# Design review: a minibinder against tubulin-folding cofactor A

Target, tubulin-folding cofactor A from flowering plants (Mesangiospermae): MATIRNLKIKTSTCKRIVKELHSYEKEVEREAAKTADMKDKGADPYDLKQQENVLGESRMMIPDCHKRLESALADLKSTLAELEETDEKEGPEIEDAKKTVADVEKQFPTEDA

Starting minibinder, 82 residues: SIAEYLGLPDYDFKSQRLGYRQLRFILTDPEVLRELLEVAEEEDFEELASIFRDAIEARRSGNFDDEVVDDLIARLEAALAR

The two are predicted to dock like this:
Amino acid sequence: MATIRNLKIKTSTCKRIVKELHSYEKEVEREAAKTADMKDKGADPYDLKQQENVLGESRMMIPDCHKRLESALADLKSTLAELEETDEKEGPEIEDAKKTVADVEKQFPTEDA
Amino acid sequence: SIAEYLGLPDYDFKSQRLGYRQLRFILTDPEVLRELLEVAEEEDFEELASIFRDAIEARRSGNFDDEVVDDLIARLEAALAR
């Protein structure tokens, strides 16, 4: 059964995963720049190979994080829809959830055009 | 599952280096830890709450090294597997 408490938790979950995804994106940018710089400066081949492995691992985090976000968003939307069919359809938790859904869909659109 | 409910990795840790990195991120972000602790306490997930409290204390006391983090992750994995 959908509750305001559940909605609050699921809203927080979506926000948390978005923050995590942005962190991984920034990590990939840093590691890619570091790798490019090492190549330009003729870094030791063993150091470059180790750095390329670090970059590859960082890149792998992004698709997995998108999958987790997609699942969390669907769960949040389902909970929000259930509550909107009740007398608990208004309040700060409802507004926060709606804003969170809109923000996630704006940043990470999944619509088929 | 508890992992899906909290948006945490639901993984077989013998094959999931990605899950480890995700749990490590969660444990190293003080804002995330505070939010997850609040949720764990509200939902009476005492094993998780204990782990998050320990992580916060380790960070506060400056004892947040790789051995402590690996132990916290192992505890999280065990708790989430239930």

The site was a helical surface with a basic stretch (Arg5, Lys8, Arg16, Lys19), an acidic region (Glu27, Glu57, Asp64) and hydrophobic footholds at Ile9 and Met61. The starting binder laid helix 2 across the acidic region, while helices 1 and 3 faced the basic stretch. All structures and binding effects described here were computed with a model, not measured.

Each variant was compared with its parent sequence, the best design at that point, and substitutions were carried forward only where stated.

## 1. Leucine 18 to tyrosine, arginine 21 to alanine

The binder with Tyr18 and Ala21 was predicted to be comparable to the parent sequence. In helix 2, Tyr18 still lay against target Met60 and Met61 but left Asp64. Ala21 gave up salt bridges to target Glu27 and Glu57, and binder Arg17 also lost its bridge. The contacts did not explain why these losses were tolerated.

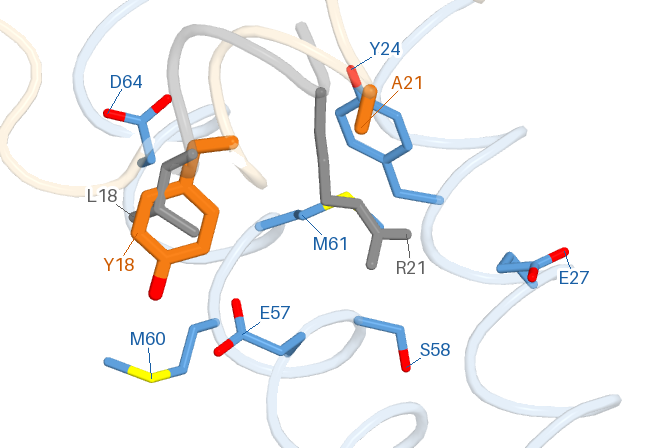
Leucine 18 to tyrosine and arginine 21 to alanine, with old side chains gray, new ones orange, and target residues including Glu27, Glu57 and Met61 blue. Each close-up shows one of several predicted models, with close polar atoms joined by dashes; some don't hold up in repeat predictions, and the text doesn't count them.

## 2. Glutamate 35 to arginine, glutamate 42 to lysine

For the Arg35 and Lys42 variant, modelled binding was far weaker than the parent's. In helix 3, Glu42 had paired with target Lys8, and Glu35 had grazed Ser12. The variant could not be placed reliably. Reversing two charges beside the basic stretch plausibly caused repulsion.

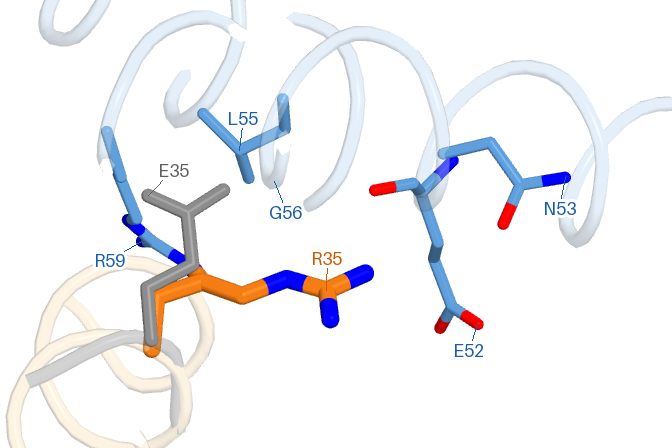
Glutamate 35 to arginine, with the old binder laid onto the new pose, near target Glu52, Asn53 and Arg59.

## 3. Glutamate 42 to tyrosine, glutamate 43 to glutamine

In silico, the affinity of the Tyr42 and Gln43 variant was on par with the parent's. Helix 3 lost its salt bridges to target Lys8 and Arg5, but Tyr42 rested against Arg5, and binder Phe13 reached target Asp64. The new packing may have offset the lost charge pairs.

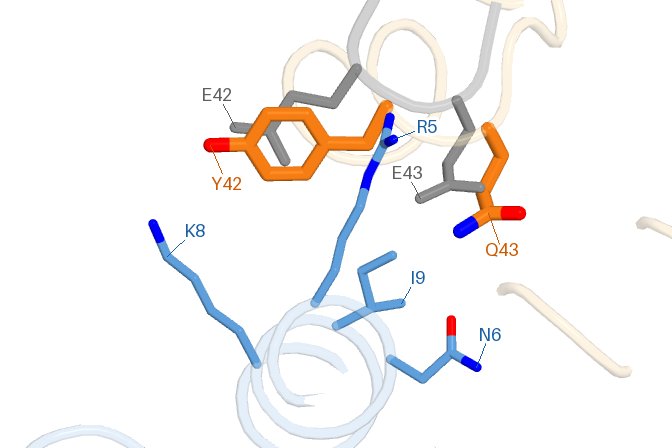
Glutamate 42 to tyrosine and glutamate 43 to glutamine, beside target Arg5, Asn6, Lys8 and Ile9.

## 4. Glutamine 22 to arginine, leucine 36 to phenylalanine

In the model, introducing Arg22 and Phe36 appeared neutral. Arg22 turned a hydrogen bond with target Asp64 into a salt bridge but approached the positive Arg68, so attraction and repulsion may have cancelled. Phe36 lay along target Arg16, as leucine had.

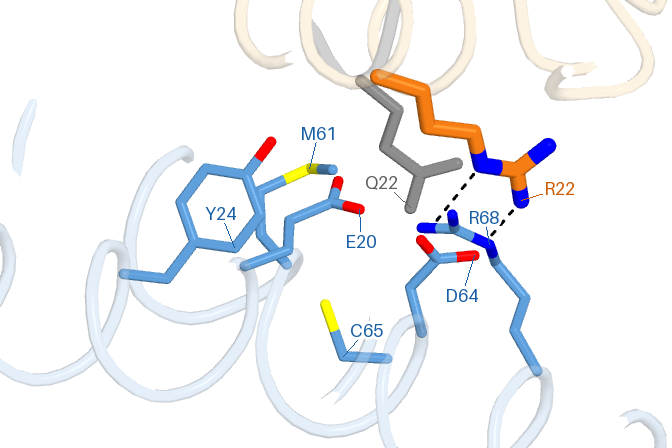
Glutamine 22 to arginine, with target residues including Met61, Asp64 and Arg68.

## 5. Arginine 17 to lysine, glutamate 42 to phenylalanine

The binder bearing Lys17 and Phe42 was predicted to engage the target as tightly as the parent sequence did. Lysine preserved the positive charge and the salt bridge to target Glu57. Phe42 traded the bridge to target Lys8 for packing against Arg5, again suggesting that this position accepted an aromatic ring.

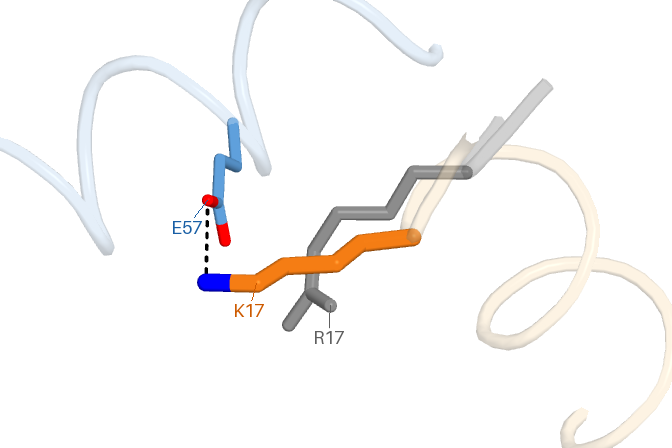
Arginine 17 to lysine, beside target Glu57.

## 6. Leucine 8 to arginine

With Arg8, the binder was a comparable computed hit to the parent sequence. This loop position, previously just brushing target Arg68, gained a salt bridge to Asp64. It also pressed against Arg68, whose like charge may have erased the benefit.

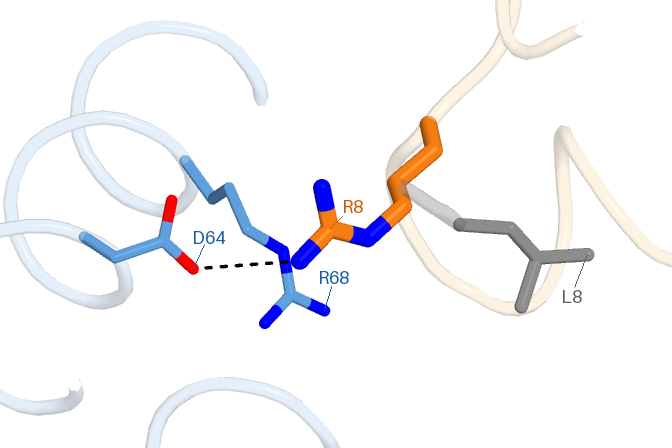
Leucine 8 to arginine, beside target Asp64 and Arg68.

## 7. Glycine 19 to lysine

Predicted binding of the Lys19 variant was on par with the parent's. Neither residue at this helix 2 position made lasting contact with the target, so the added charge apparently had no partner there.

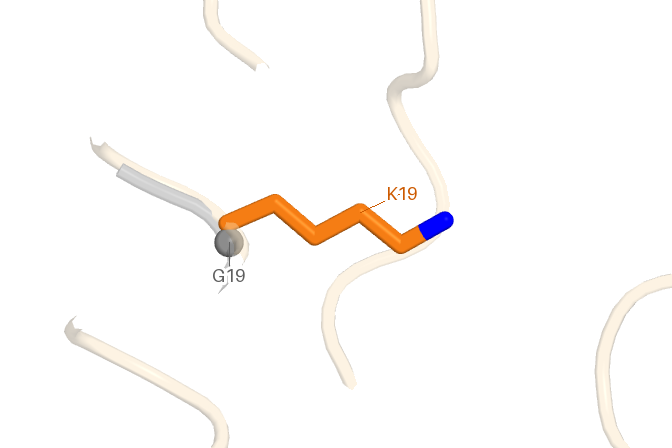
Glycine 19 to lysine, with no target residue close enough to draw.

## 8. Lysine 14 to arginine, glutamate 41 to aspartate

The computed affinity of the Arg14 and Asp41 variant improved, and it became the parent sequence. Neither loop position 14 nor position 41 in helix 3 consistently touched the target, before or after. Both substitutions conserved charge, and the contacts did not explain the gain.

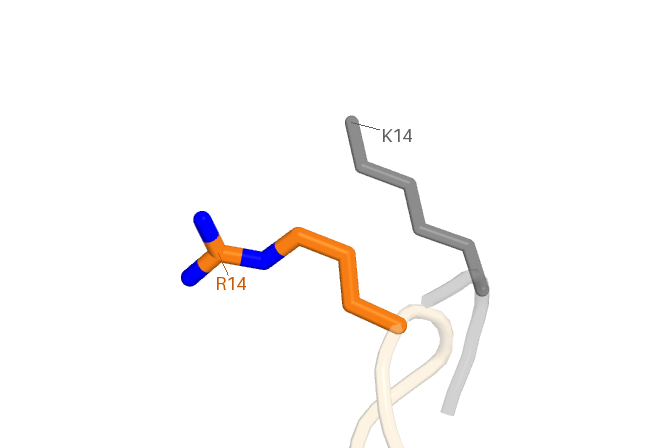
Lysine 14 to arginine, with no target residue near enough to show.

## 9. Arginine 17 to valine, glutamate 31 to asparagine

Together, Val17 and Asn31 appeared to compromise predicted binding. Arg17 had formed a salt bridge with target Glu57, and Glu31 in helix 3 another with target Lys19. The shorter, neutral replacements made neither. Those losses probably mattered, although their shares could not be separated.

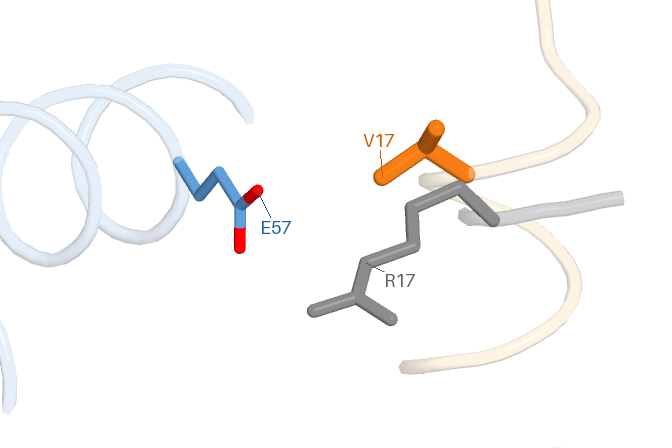
Arginine 17 to valine, with target Glu57.

## 10. Leucine 6 to alanine, phenylalanine 25 to proline

The binder bearing Ala6 and Pro25 was expected to engage the target far less tightly than the parent sequence did. The backbone of Leu6 had hydrogen-bonded to target Arg16, while Phe25 had covered Lys19, Glu20 and Ser23. No dependable complex emerged. Proline removed that broad ring and may have distorted helix 2, though Ala6 could also have contributed.

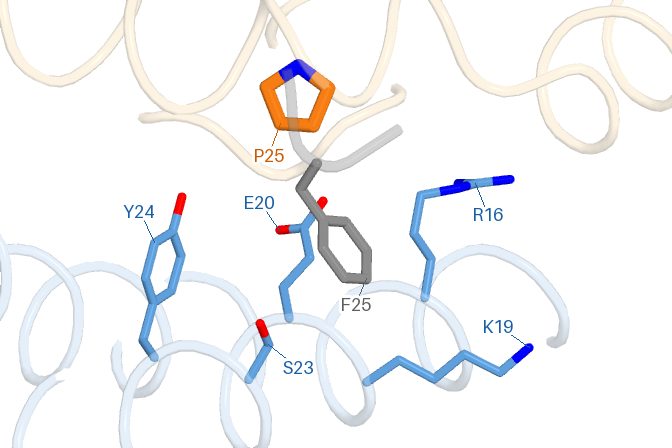
Phenylalanine 25 to proline, with target residues including Lys19, Glu20 and Ser23.

## 11. Glycine 7 to serine, leucine 18 to isoleucine

The binder with Ser7 and Ile18 was predicted to match the parent sequence. Loop position 7 kept its backbone hydrogen bond to target Arg16 and added one to Arg68. Ile18, similar to leucine in size and hydrophobicity, preserved the packing against target Met61 and Asp64.

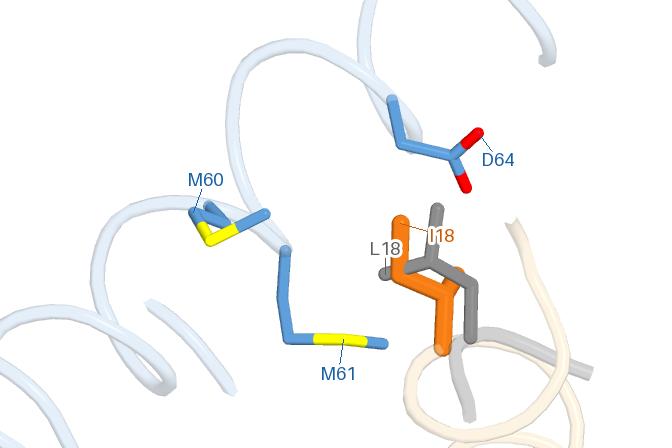
Leucine 18 to isoleucine, beside target Met60, Met61 and Asp64.

## 12. Valine 39 to isoleucine

For the Ile39 variant, modelled binding was stronger than the parent's, and the substitution was carried forward. Both side chains reached from helix 3 to target Ile9. Isoleucine's extra carbon probably filled this hydrophobic contact more completely.

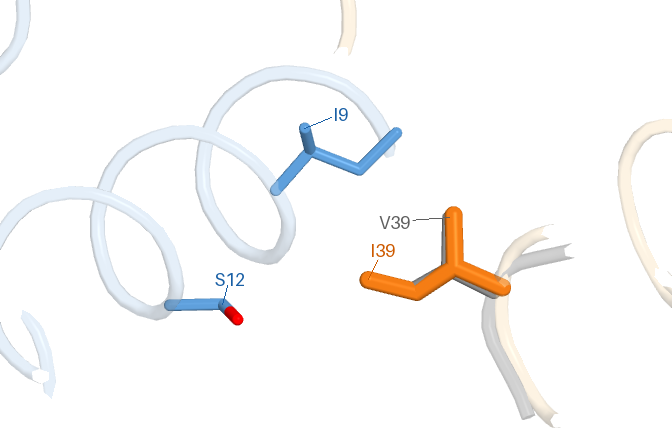
Valine 39 to isoleucine, beside target Ile9 and Ser12.

## 13. Arginine 17 to asparagine, leucine 36 to glutamine

In silico, the affinity of the Asn17 and Gln36 variant declined sharply relative to the parent's. Its position on the target became uncertain. Asn17 lacked the charge that had paired with target Glu57, and Gln36 put a polar amide where leucine had lain along Arg16. Either change, or both, could have been responsible.

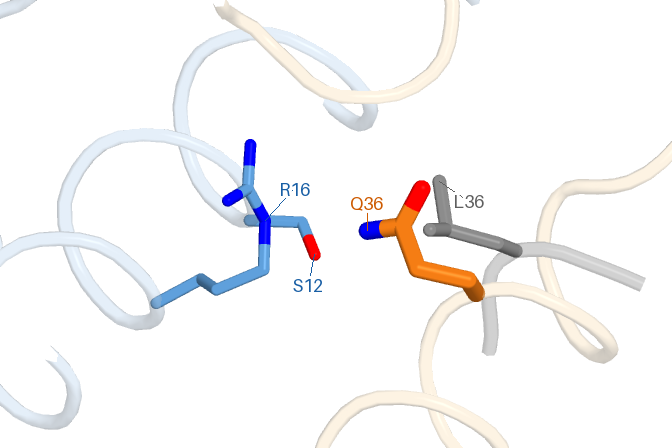
Leucine 36 to glutamine, with target Ser12 and Arg16.

## 14. Glutamate 35 to aspartate

The Asp35 substitution appeared neutral for predicted binding. The shorter side chain lost a hydrogen bond to target Ser12, while binder Glu43 gained contact with target Ile9. Keeping a negative charge near the basic stretch may have mattered more than that bond.

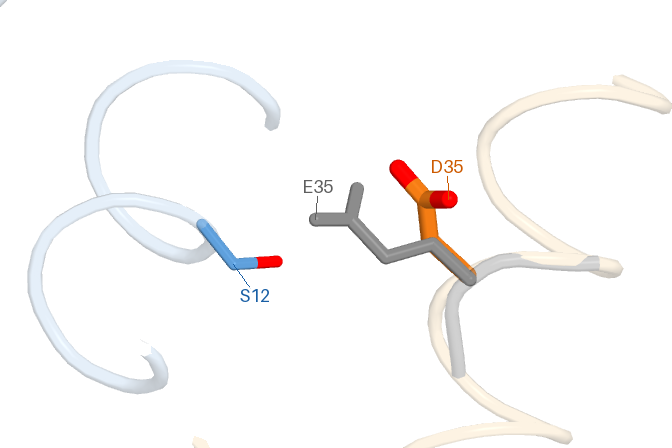
Glutamate 35 to aspartate, with target Ser12.

## 15. Aspartate 29 to threonine, glutamate 35 to aspartate

The binder bearing Thr29 and Asp35 was predicted to engage the target more tightly, and it became the parent sequence. Loop position 29 gave up its salt bridge to target Lys19, while Asp35 this time held the hydrogen bond to Ser12. Binder Ile26 and Glu43 gained packing against target Arg16 and Ile9, respectively, and binder Glu42 paired with target Lys8. Because Asp35 alone had been neutral, the gain pointed to Thr29, alone or in combination, perhaps through a reseating of the flanking helices.

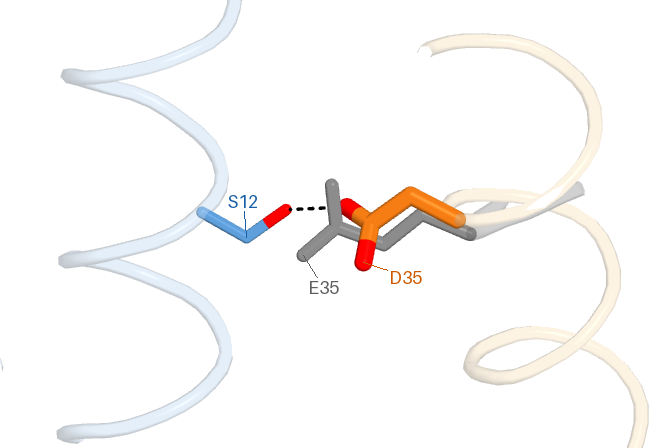
Glutamate 35 to aspartate in this variant, beside target Ser12.

## 16. Leucine 6 to tyrosine, leucine 36 to tyrosine

The binder with Tyr6 and Tyr36 was a far weaker predicted hit than the parent sequence. Both leucines had contacted target Arg16, Leu6 through its backbone, and the variant found no trustworthy placement. Since Phe36 had been tolerated, a ring there seemed an insufficient explanation. The added hydroxyl, or crowding at position 6, was more plausible.

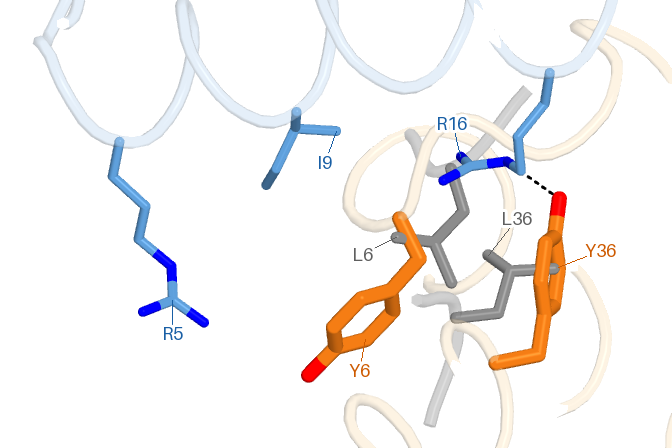
Leucine 6 to tyrosine and leucine 36 to tyrosine, with target Arg5, Ile9 and Arg16.

## The final design and what the target favored

Variant 15 was the best overall, with far better predicted binding than the starting design. It carried Arg14, Thr29, Asp35, Ile39 and Asp41.

Final sequence: SIAEYLGLPDYDFRSQRLGYRQLRFILTTPEVLRDLLEIADEEDFEELASIFRDAIEARRSGNFDDEVVDDLIARLEAALAR

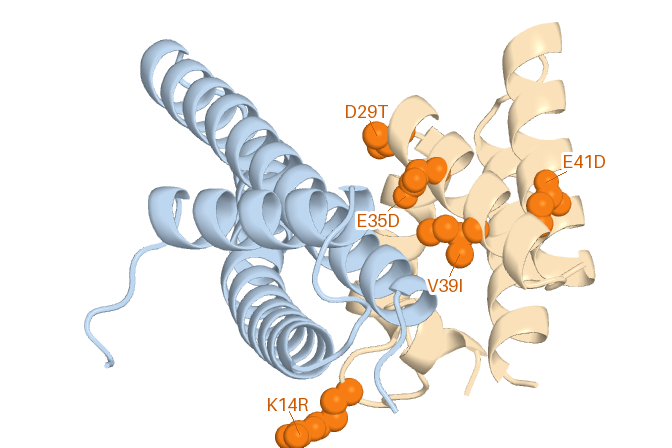
The final complex, with the target pale blue, the binder pale orange and side chains that differ from the start as orange spheres.

The predictions favored hydrophobic packing flanked by complementary charges. Binder Tyr5 and Ile39 covered target Ile9, and isoleucine at 39 was the only substitution that helped when tried alone. Binder Ile26, Val32 and Leu36 surrounded target Arg16, which also bonded to the backbone at binder positions 6 and 7. Helix 2 supplied an aromatic ring at 25 and a hydrophobic side chain at 18.

The favored charges were a positive residue at binder position 17, facing target Glu57, and acids at 31 and 35, along the basic stretch. Binder Arg21, Glu42 and Glu43 formed salt bridges but tolerated neutral replacements in paired variants, while arginines added near target Arg68 brought no predicted gain.

The models argued against positive charges at binder positions 35 and 42, proline at 25, polar residues at 36, replacing Leu6 and neutralizing position 17. Each of these warnings came from paired substitutions, so none was established for one position alone.